The target is an acylphosphatase from the Cyanobacteriota/Melainabacteria group.

Target sequence: MAKAILLIKGRVQGVGYRWSTREKADALGLRGWVRNLKDGSVEACALGDRAVVEALIDWCKEGPAHADVSSVEVSWADSQEAESGSELSAARFEIR

Starting minibinder sequence: PEEYVRAIVRIFRNPRLSRKEVSRRVHRVIRRFVRKYGLFSLDEEDDLFDRLMEGRAAGLASAENLLAILQKIVADVERSQ

This is the structural model for those sequences.
């Protein structure tokens, strides 16, 4: 079980990024959430098998067809934070 | 806003469109609506997109419901001007 926080910058709001991220995360079986930040970036949290979380991160570097992603900064949580997160209790990956 | 409602309903009711194509076409309709009726932040545009797509997934995307959503937005924009 791994947990990553992603900070996604570029032209990433107003392009369906949150919806597409949830669709991808659901297809991968991941828990977590995605939200728009006031500075125009997108923030996401992904929780699941390490390799599967990395697959979502790779997808986020491209995003939906109309996005122009300039960077994806990744912060990995330690094992204690990953296991204690409330994201596991959600029924599905969330848009916040 | 009736023309935008008709466009979205047509998209949602077309059985030949993939999920990706529905998403793309709905996004285009929303972009036209925002350009015509008001100044939306990109976050507000994303919120509208998510709301419409969630409504479709929940079986709640009737023409009546879509019209109510879009009419309220137009009224709110006109009041803020």
């Amino acid at each position: 079980m791994a947990k990553a926080i992603l900070l996604i910058k570029g032209r990433v709001q107003g392009v369906g990024y949150r919806w597409s991220t949830r669709e991808k995360a659901d297809a991968l079986g991941l828990r977590g959430w995605v939200r728009n930040l006031k500075d125009g970036s997108v923030e996401a949290c992904a929780l699941g098998d390490r390799a599967v979380v990395e697959a979502l991160i790779d997808w986020c570097k491209e995003g939906p067809a109309h996005a122009d992603v300039s960077s994806v900064e990744v912060s990995w949580a330690d094992s204690q934070e990953a296991e204690s997160g409330s994201e596991l209790s959600a029924a599905r990956f969330e848009i916040r | 806003p009736e023309e935008y409602v008709r466009a979205i309903v047509r998209i949602f009711r077309n059985p030949r469109l993939s999920r990706k194509e529905v998403s793309r076409r709905v996004h285009r309709v929303i972009r036209r609506f925002v350009r015509k009726y008001g100044l939306f932040s990109l976050d507000e545009e994303d919120d509208l997109f998510d709301r419409l797509m969630e409504g479709r997934a929940a079986g709640l995307a009737s023409a009546e419901n879509l019209l109510a959503i879009l009419q309220k937005i137009v009224a709110d924009v006109e009041r803020s001007q």

Every structure and outcome described here was predicted by computation, and none was measured.

Trial 1 changed the binder's Glu54 to Lys. The glutamate, in helix 3, lay against target Trp19 and formed a salt bridge with target Arg22. By the score, the variant was far inferior to the reference (the best design so far, here the starting one). It had no reliable pose, probably because the swap turned attraction to Arg22 into repulsion.

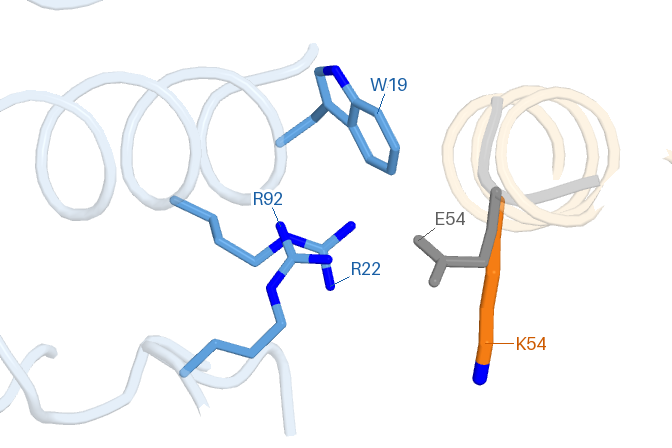
Glu54 to Lys, overlaid on the reference pose near target Trp19 and Arg22, with the old side chain gray, the new one orange and target residues blue. In every panel, a dashed line is a polar contact in that particular model; some don't hold up in repeat predictions, and the text doesn't count them.

Trial 2 changed the same residue, Glu54, to Tyr. This too proved far inferior, and the binder's placement was uncertain. An aromatic ring might suit Trp19, but it apparently could not replace a charged partner for Arg22.

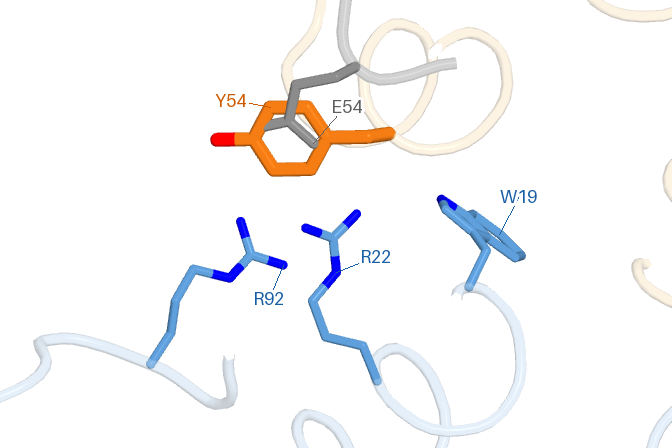
Glu54 to Tyr, with target Trp19 and Arg22.

Trial 3 combined Asp50 to Trp with Glu54 to Gly, at residues that formed salt bridges with target Arg18 and Arg22, respectively. The result was far inferior by the score, with no dependable pose. Losing both acids was a likely cause, though the two swaps could not be judged separately.

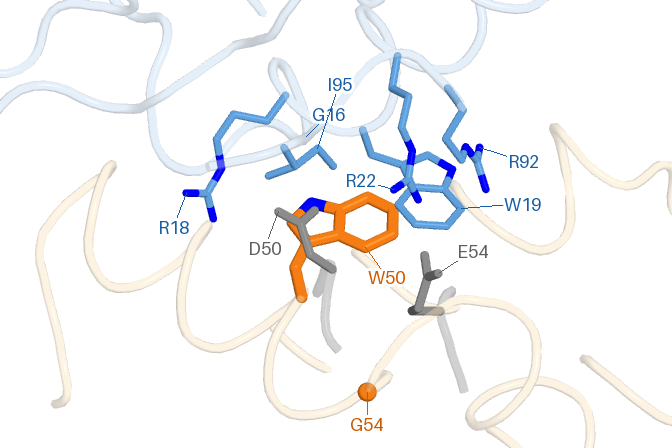
Asp50 to Trp and Glu54 to Gly, overlaid on the reference pose near target Arg18, Trp19 and Arg22.

Trial 4 paired Glu45 to Asp with Asp50 to Glu. Glu45 only grazed target Gly14, while Asp50 paired with target Arg18. The score rated the variant far inferior, and no trustworthy pose emerged. Both charges were preserved, which suggested that side-chain length mattered at one or both sites.

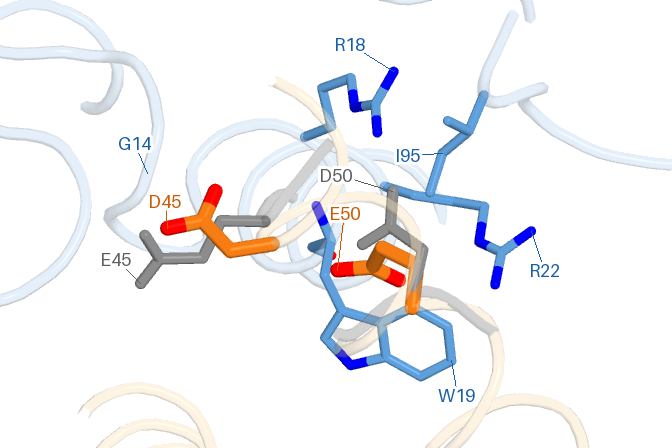
Glu45 to Asp and Asp50 to Glu, overlaid on the reference pose near target Gly14 and Arg18.

Trial 5 swapped Met53 to Val, where the methionine rested on target Trp19. It came out far inferior, without a well-defined pose. Short, branched valine may not have reached the indole ring, and it is also less suited to a helix.

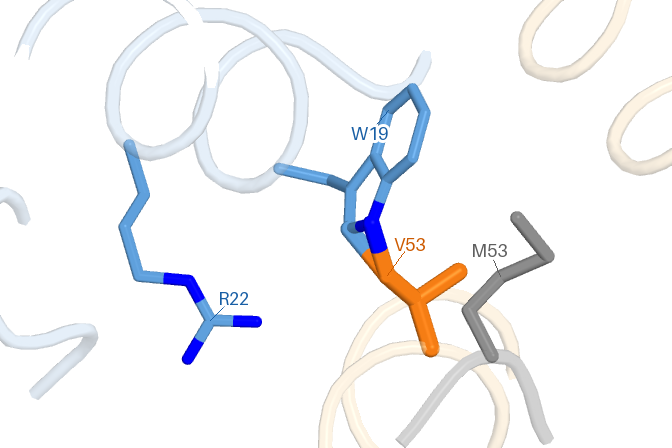
Met53 to Val, with target Trp19 and Arg22.

Trial 6 changed Asp46 to Leu. The aspartate sat against target Gly14 and hydrogen-bonded to the backbone of Gly14 and Val15, as well as to Asn36. The variant was far inferior by the score and could not be placed with confidence. Leucine cannot accept hydrogen bonds, so it presumably left these polar groups without a partner.

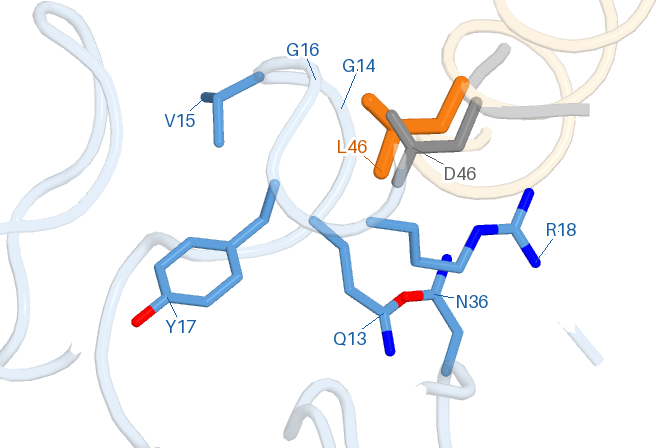
Asp46 to Leu, overlaid on the reference pose near target Gly14, Val15 and Asn36.

Trial 7 made two swaps, Asp47 to Glu and Phe49 to Leu. Asp47 formed a salt bridge with target Arg18, and Phe49 lay across target Gly16 and Trp19. Together they gave a far inferior design with no reliable pose. Either the longer acid or the loss of the flat ring could have spoiled the fit.

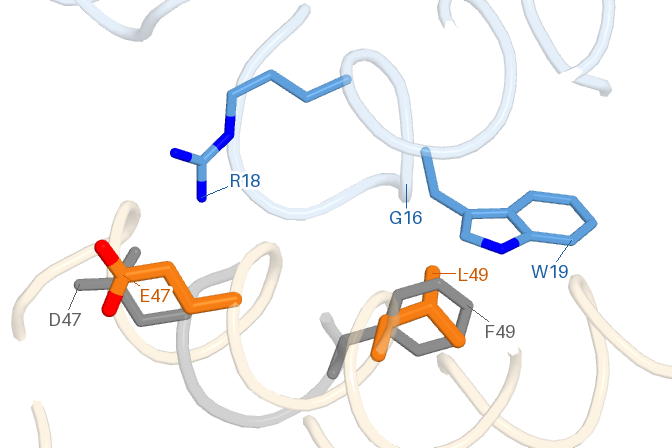
Asp47 to Glu and Phe49 to Leu, with target Gly16, Arg18 and Trp19.

Trial 8 combined Leu42 to Gly with Glu45 to Ile, both in helix 3. Leu42 leaned on target Gly14 and Gln13, and Glu45 hardly met Gly14. By the score, the variant was superior, and it became the reference. Gly42 made a backbone-to-backbone hydrogen bond with Gly14, and Ile45 nestled against that same residue. Removing the leucine may have let the chains approach while isoleucine supplied a nonpolar surface, but neither swap was tested alone.

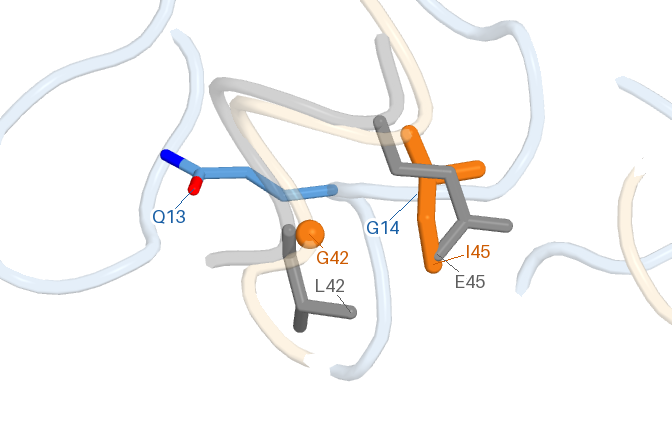
Leu42 to Gly and Glu45 to Ile, with target Gln13 and Gly14.

Trial 9 changed Ser41 to Thr in a loop and Arg79 to Ala in helix 4. Neither original residue touched the target consistently. The variant was about level with the reference, which was retained. The new residues also made no lasting contact, a plausible reason for the tie.

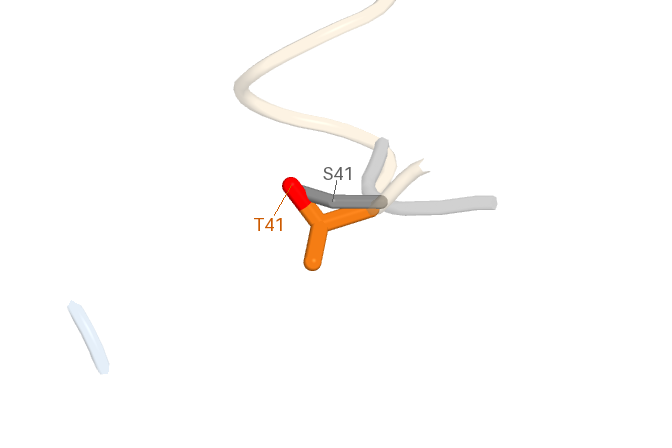
Ser41 to Thr, with no target residue near enough to draw.

Trial 10 paired Arg19 to Met with Glu54 to Gln. The binder's Arg19, in helix 2, formed a salt bridge with target Glu23, while Glu54 met target Trp19 and Arg22. The score judged the pair inferior. Met19 had no stable contact, whereas Gln54 stayed on Trp19 and hydrogen-bonded to Arg22. Glutamine's resemblance to glutamate may explain why the pose survived here, unlike with Lys or Tyr. Still, two salt bridges were gone, and the cost could not be assigned to either.

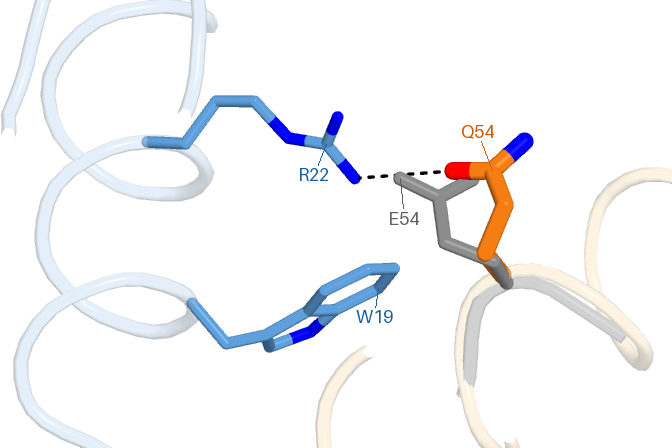
Glu54 to Gln, with target Trp19 and Arg22.

Trial 11 swapped His27 to Ile in helix 2. The histidine hydrogen-bonded to the backbone of target Gly14 and touched Val15. This design was superior by the score and took over as the reference. Ile27 gave up the hydrogen bond but fitted against target Val15 and His66, and the binder's Arg24 gained contact with target Ala65. Compact nonpolar packing seemed to be worth more here than the polar bond.

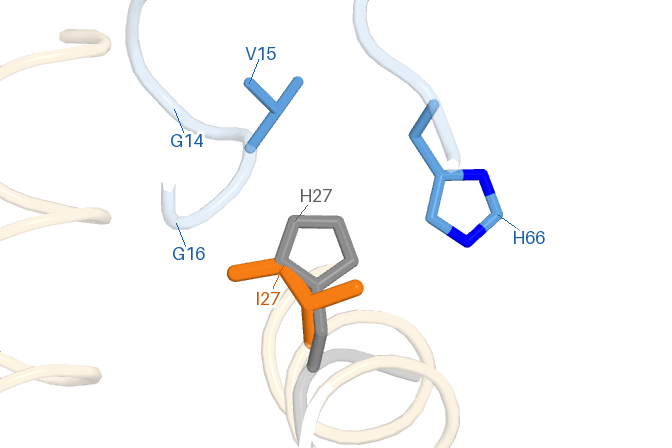
His27 to Ile, with target Gly14, Val15 and His66.

Trial 12 changed Asp46 to Glu. In the current reference, the aspartate hydrogen-bonded to the backbone of target Gly14, Val15 and Gly16, and to Asn36. The outcome was far inferior, with the pose left uncertain. Together with the leucine result, this implied that the loop needed a polar group at just the right distance, which one extra carbon overshot.

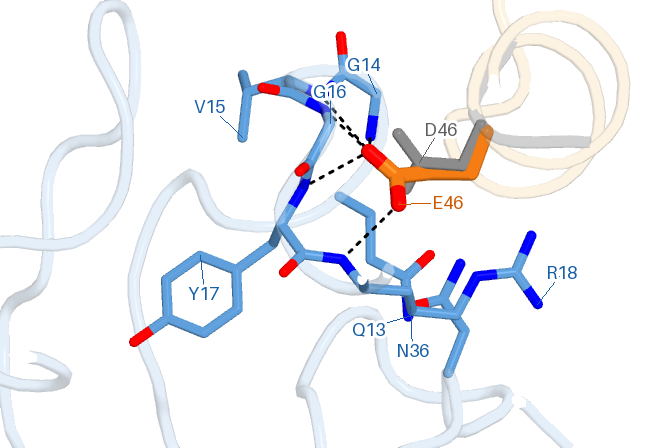
Asp46 to Glu, with target Gly14, Val15, Gly16 and Asn36.

Trial 13 changed Arg31 to Leu. This helix 2 arginine touched and hydrogen-bonded to target His66, but also lay near the like-charged target Arg11. The swap was far inferior by the score. Leu31 made no consistent contact, binder Ile27 lost target Val15 and His66, and binder Arg24 lost Ala65, although binder Arg35 gained a hydrogen bond to the Gly14 backbone. Arg31 probably helped position helix 2, a role that outweighed any repulsion.

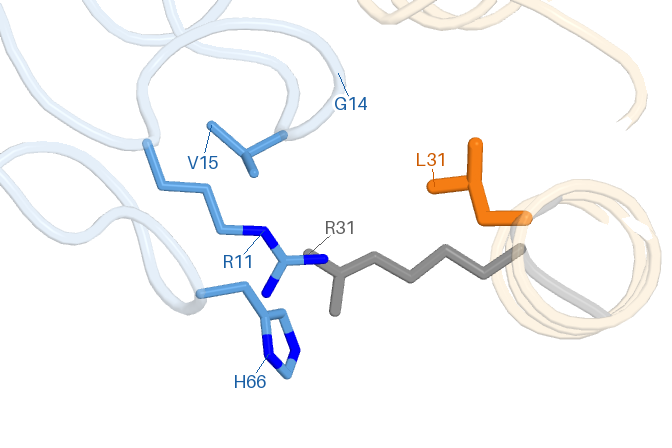
Arg31 to Leu, with target Arg11 and His66.

Trial 14 combined Asp46 to Asn with Asp50 to Tyr. Asp46 held the target's Gly14 to Gly16 backbone and Asn36, while Asp50 paired with target Arg18 and touched Trp19. A far inferior design resulted, with no credible pose. Asparagine kept the size of aspartate without its charge, and tyrosine could form no salt bridge, so either may have been responsible.

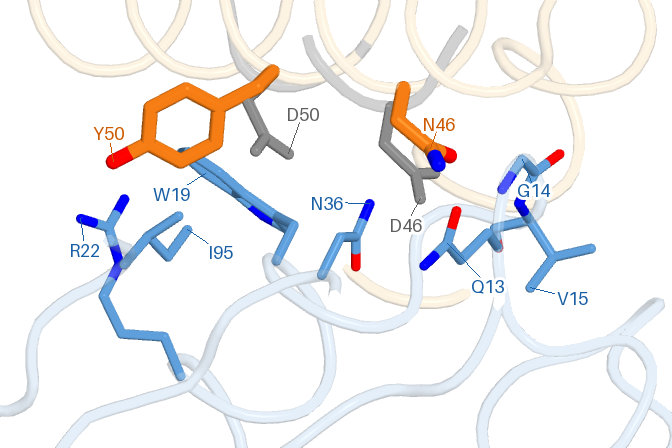
Asp46 to Asn and Asp50 to Tyr, overlaid on the reference pose near target Gly14, Val15, Trp19 and Asn36.

Trial 15 swapped Arg28 to Glu, at a helix 2 position that only brushed target His66. The score was essentially unchanged, and the swap was not kept. Glu28 settled against His66, but the site appeared largely indifferent to the sign of the charge.

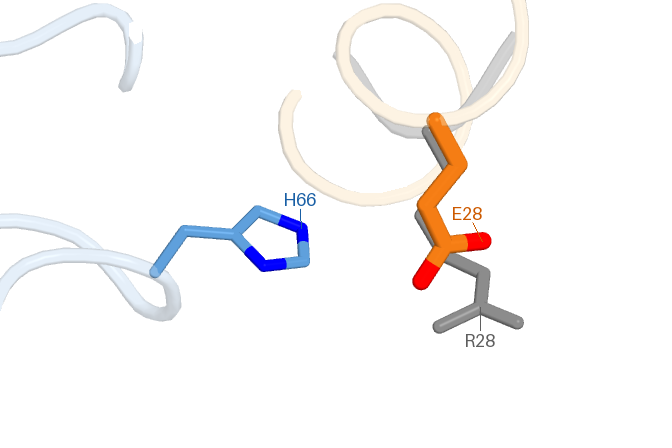
Arg28 to Glu, with target His66.

Trial 16 changed Arg24 to Ala, where the arginine rested on target Ala65. The variant was superior by the score and became the reference. Ala24 hydrogen-bonded through its backbone to target His66. Trimming the long side chain may have let helix 2 sit more snugly against that loop.

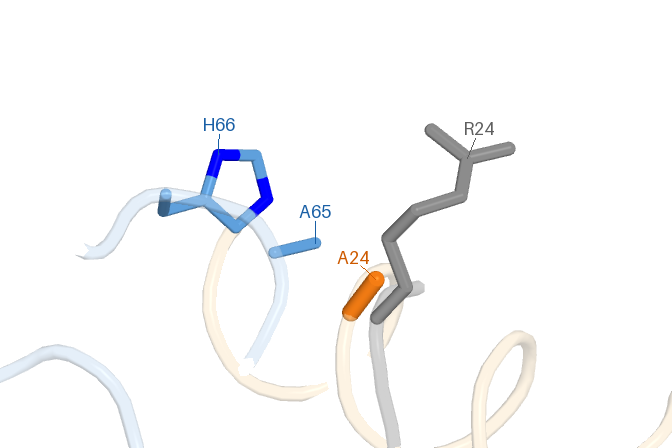
Arg24 to Ala, with target Ala65 and His66.

Trial 17 changed Ile27 to Tyr. By then, the isoleucine lay against target Gly14 and Val15. The score rated the result far inferior. Tyr27 kept those contacts, reached target Gly16 and hydrogen-bonded to its backbone, but the binder's Phe49 lost its contact with Gly16. The large ring probably crowded Phe49, and as with histidine, a hydrogen bond did not make up for a poorer fit.

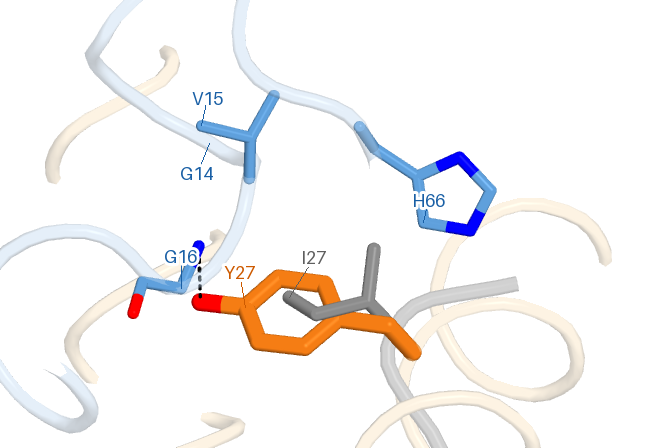
Ile27 to Tyr, with target Gly14, Val15 and Gly16.

Trial 18 paired Asp43 to Glu with Met53 to Leu. Asp43 formed a salt bridge with target Arg18 and a hydrogen bond with Asn36, and Met53 lay on target Trp19. The variant was far inferior by the score. Both new residues kept those interactions, and binder Arg31 came near the like-charged target Arg11. The contacts did not clearly explain so large a drop.

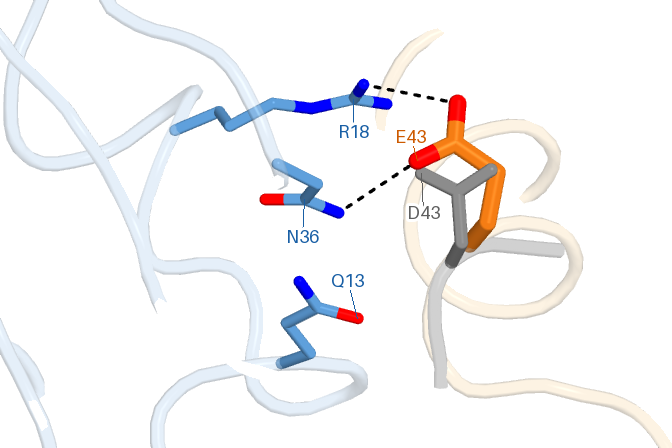
Asp43 to Glu, with target Arg18 and Asn36.

The best design overall came from trial 16 and carried Arg24 to Ala, His27 to Ile, Leu42 to Gly and Glu45 to Ile. It was far superior to the start by the score, and its interface was predicted with confidence.

Final sequence: PEEYVRAIVRIFRNPRLSRKEVSARVIRVIRRFVRKYGLFSGDEIDDLFDRLMEGRAAGLASAENLLAILQKIVADVERSQ

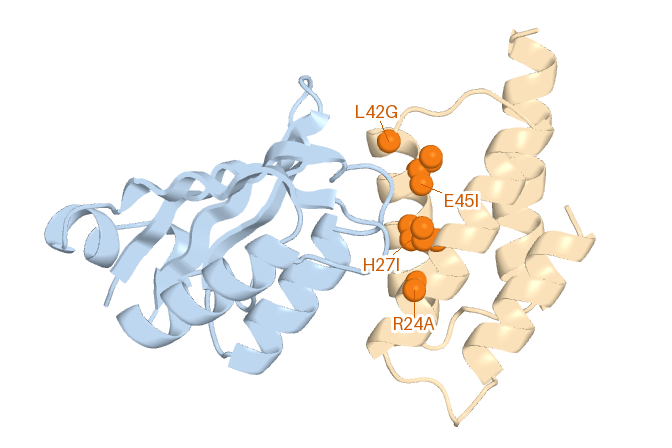
The final complex, with the target pale blue, the binder pale orange and the side chains that differ from the start as orange spheres.

For this target, the predictions favored an acidic face on binder helix 3. Asp46 held the target's Gly14 to Gly16 backbone and Asn36, while Asp43, Asp47 and Asp50 gathered around target Arg18, and Glu54 paired with target Arg22. Binder Phe49 and Met53 gave target Trp19 an aromatic and a long nonpolar partner. Every trial that altered these residues was inferior, even with conservative swaps, though only positions 46, 53 and 54 were tested alone.

Around the target's Gly14 and His66 loops, the predictions favored small or compact nonpolar binder residues: Ala24, Ile27, and Gly42 together with Ile45. They also favored keeping binder Arg31 and, less certainly, binder Arg19 opposite target Glu23. The swaps tried at positions 28, 41 and 79 made little difference. The changes to avoid, by these predictions, were removing or lengthening the interface acids, shortening Met53, making position 31 nonpolar and placing a bulky ring at position 27.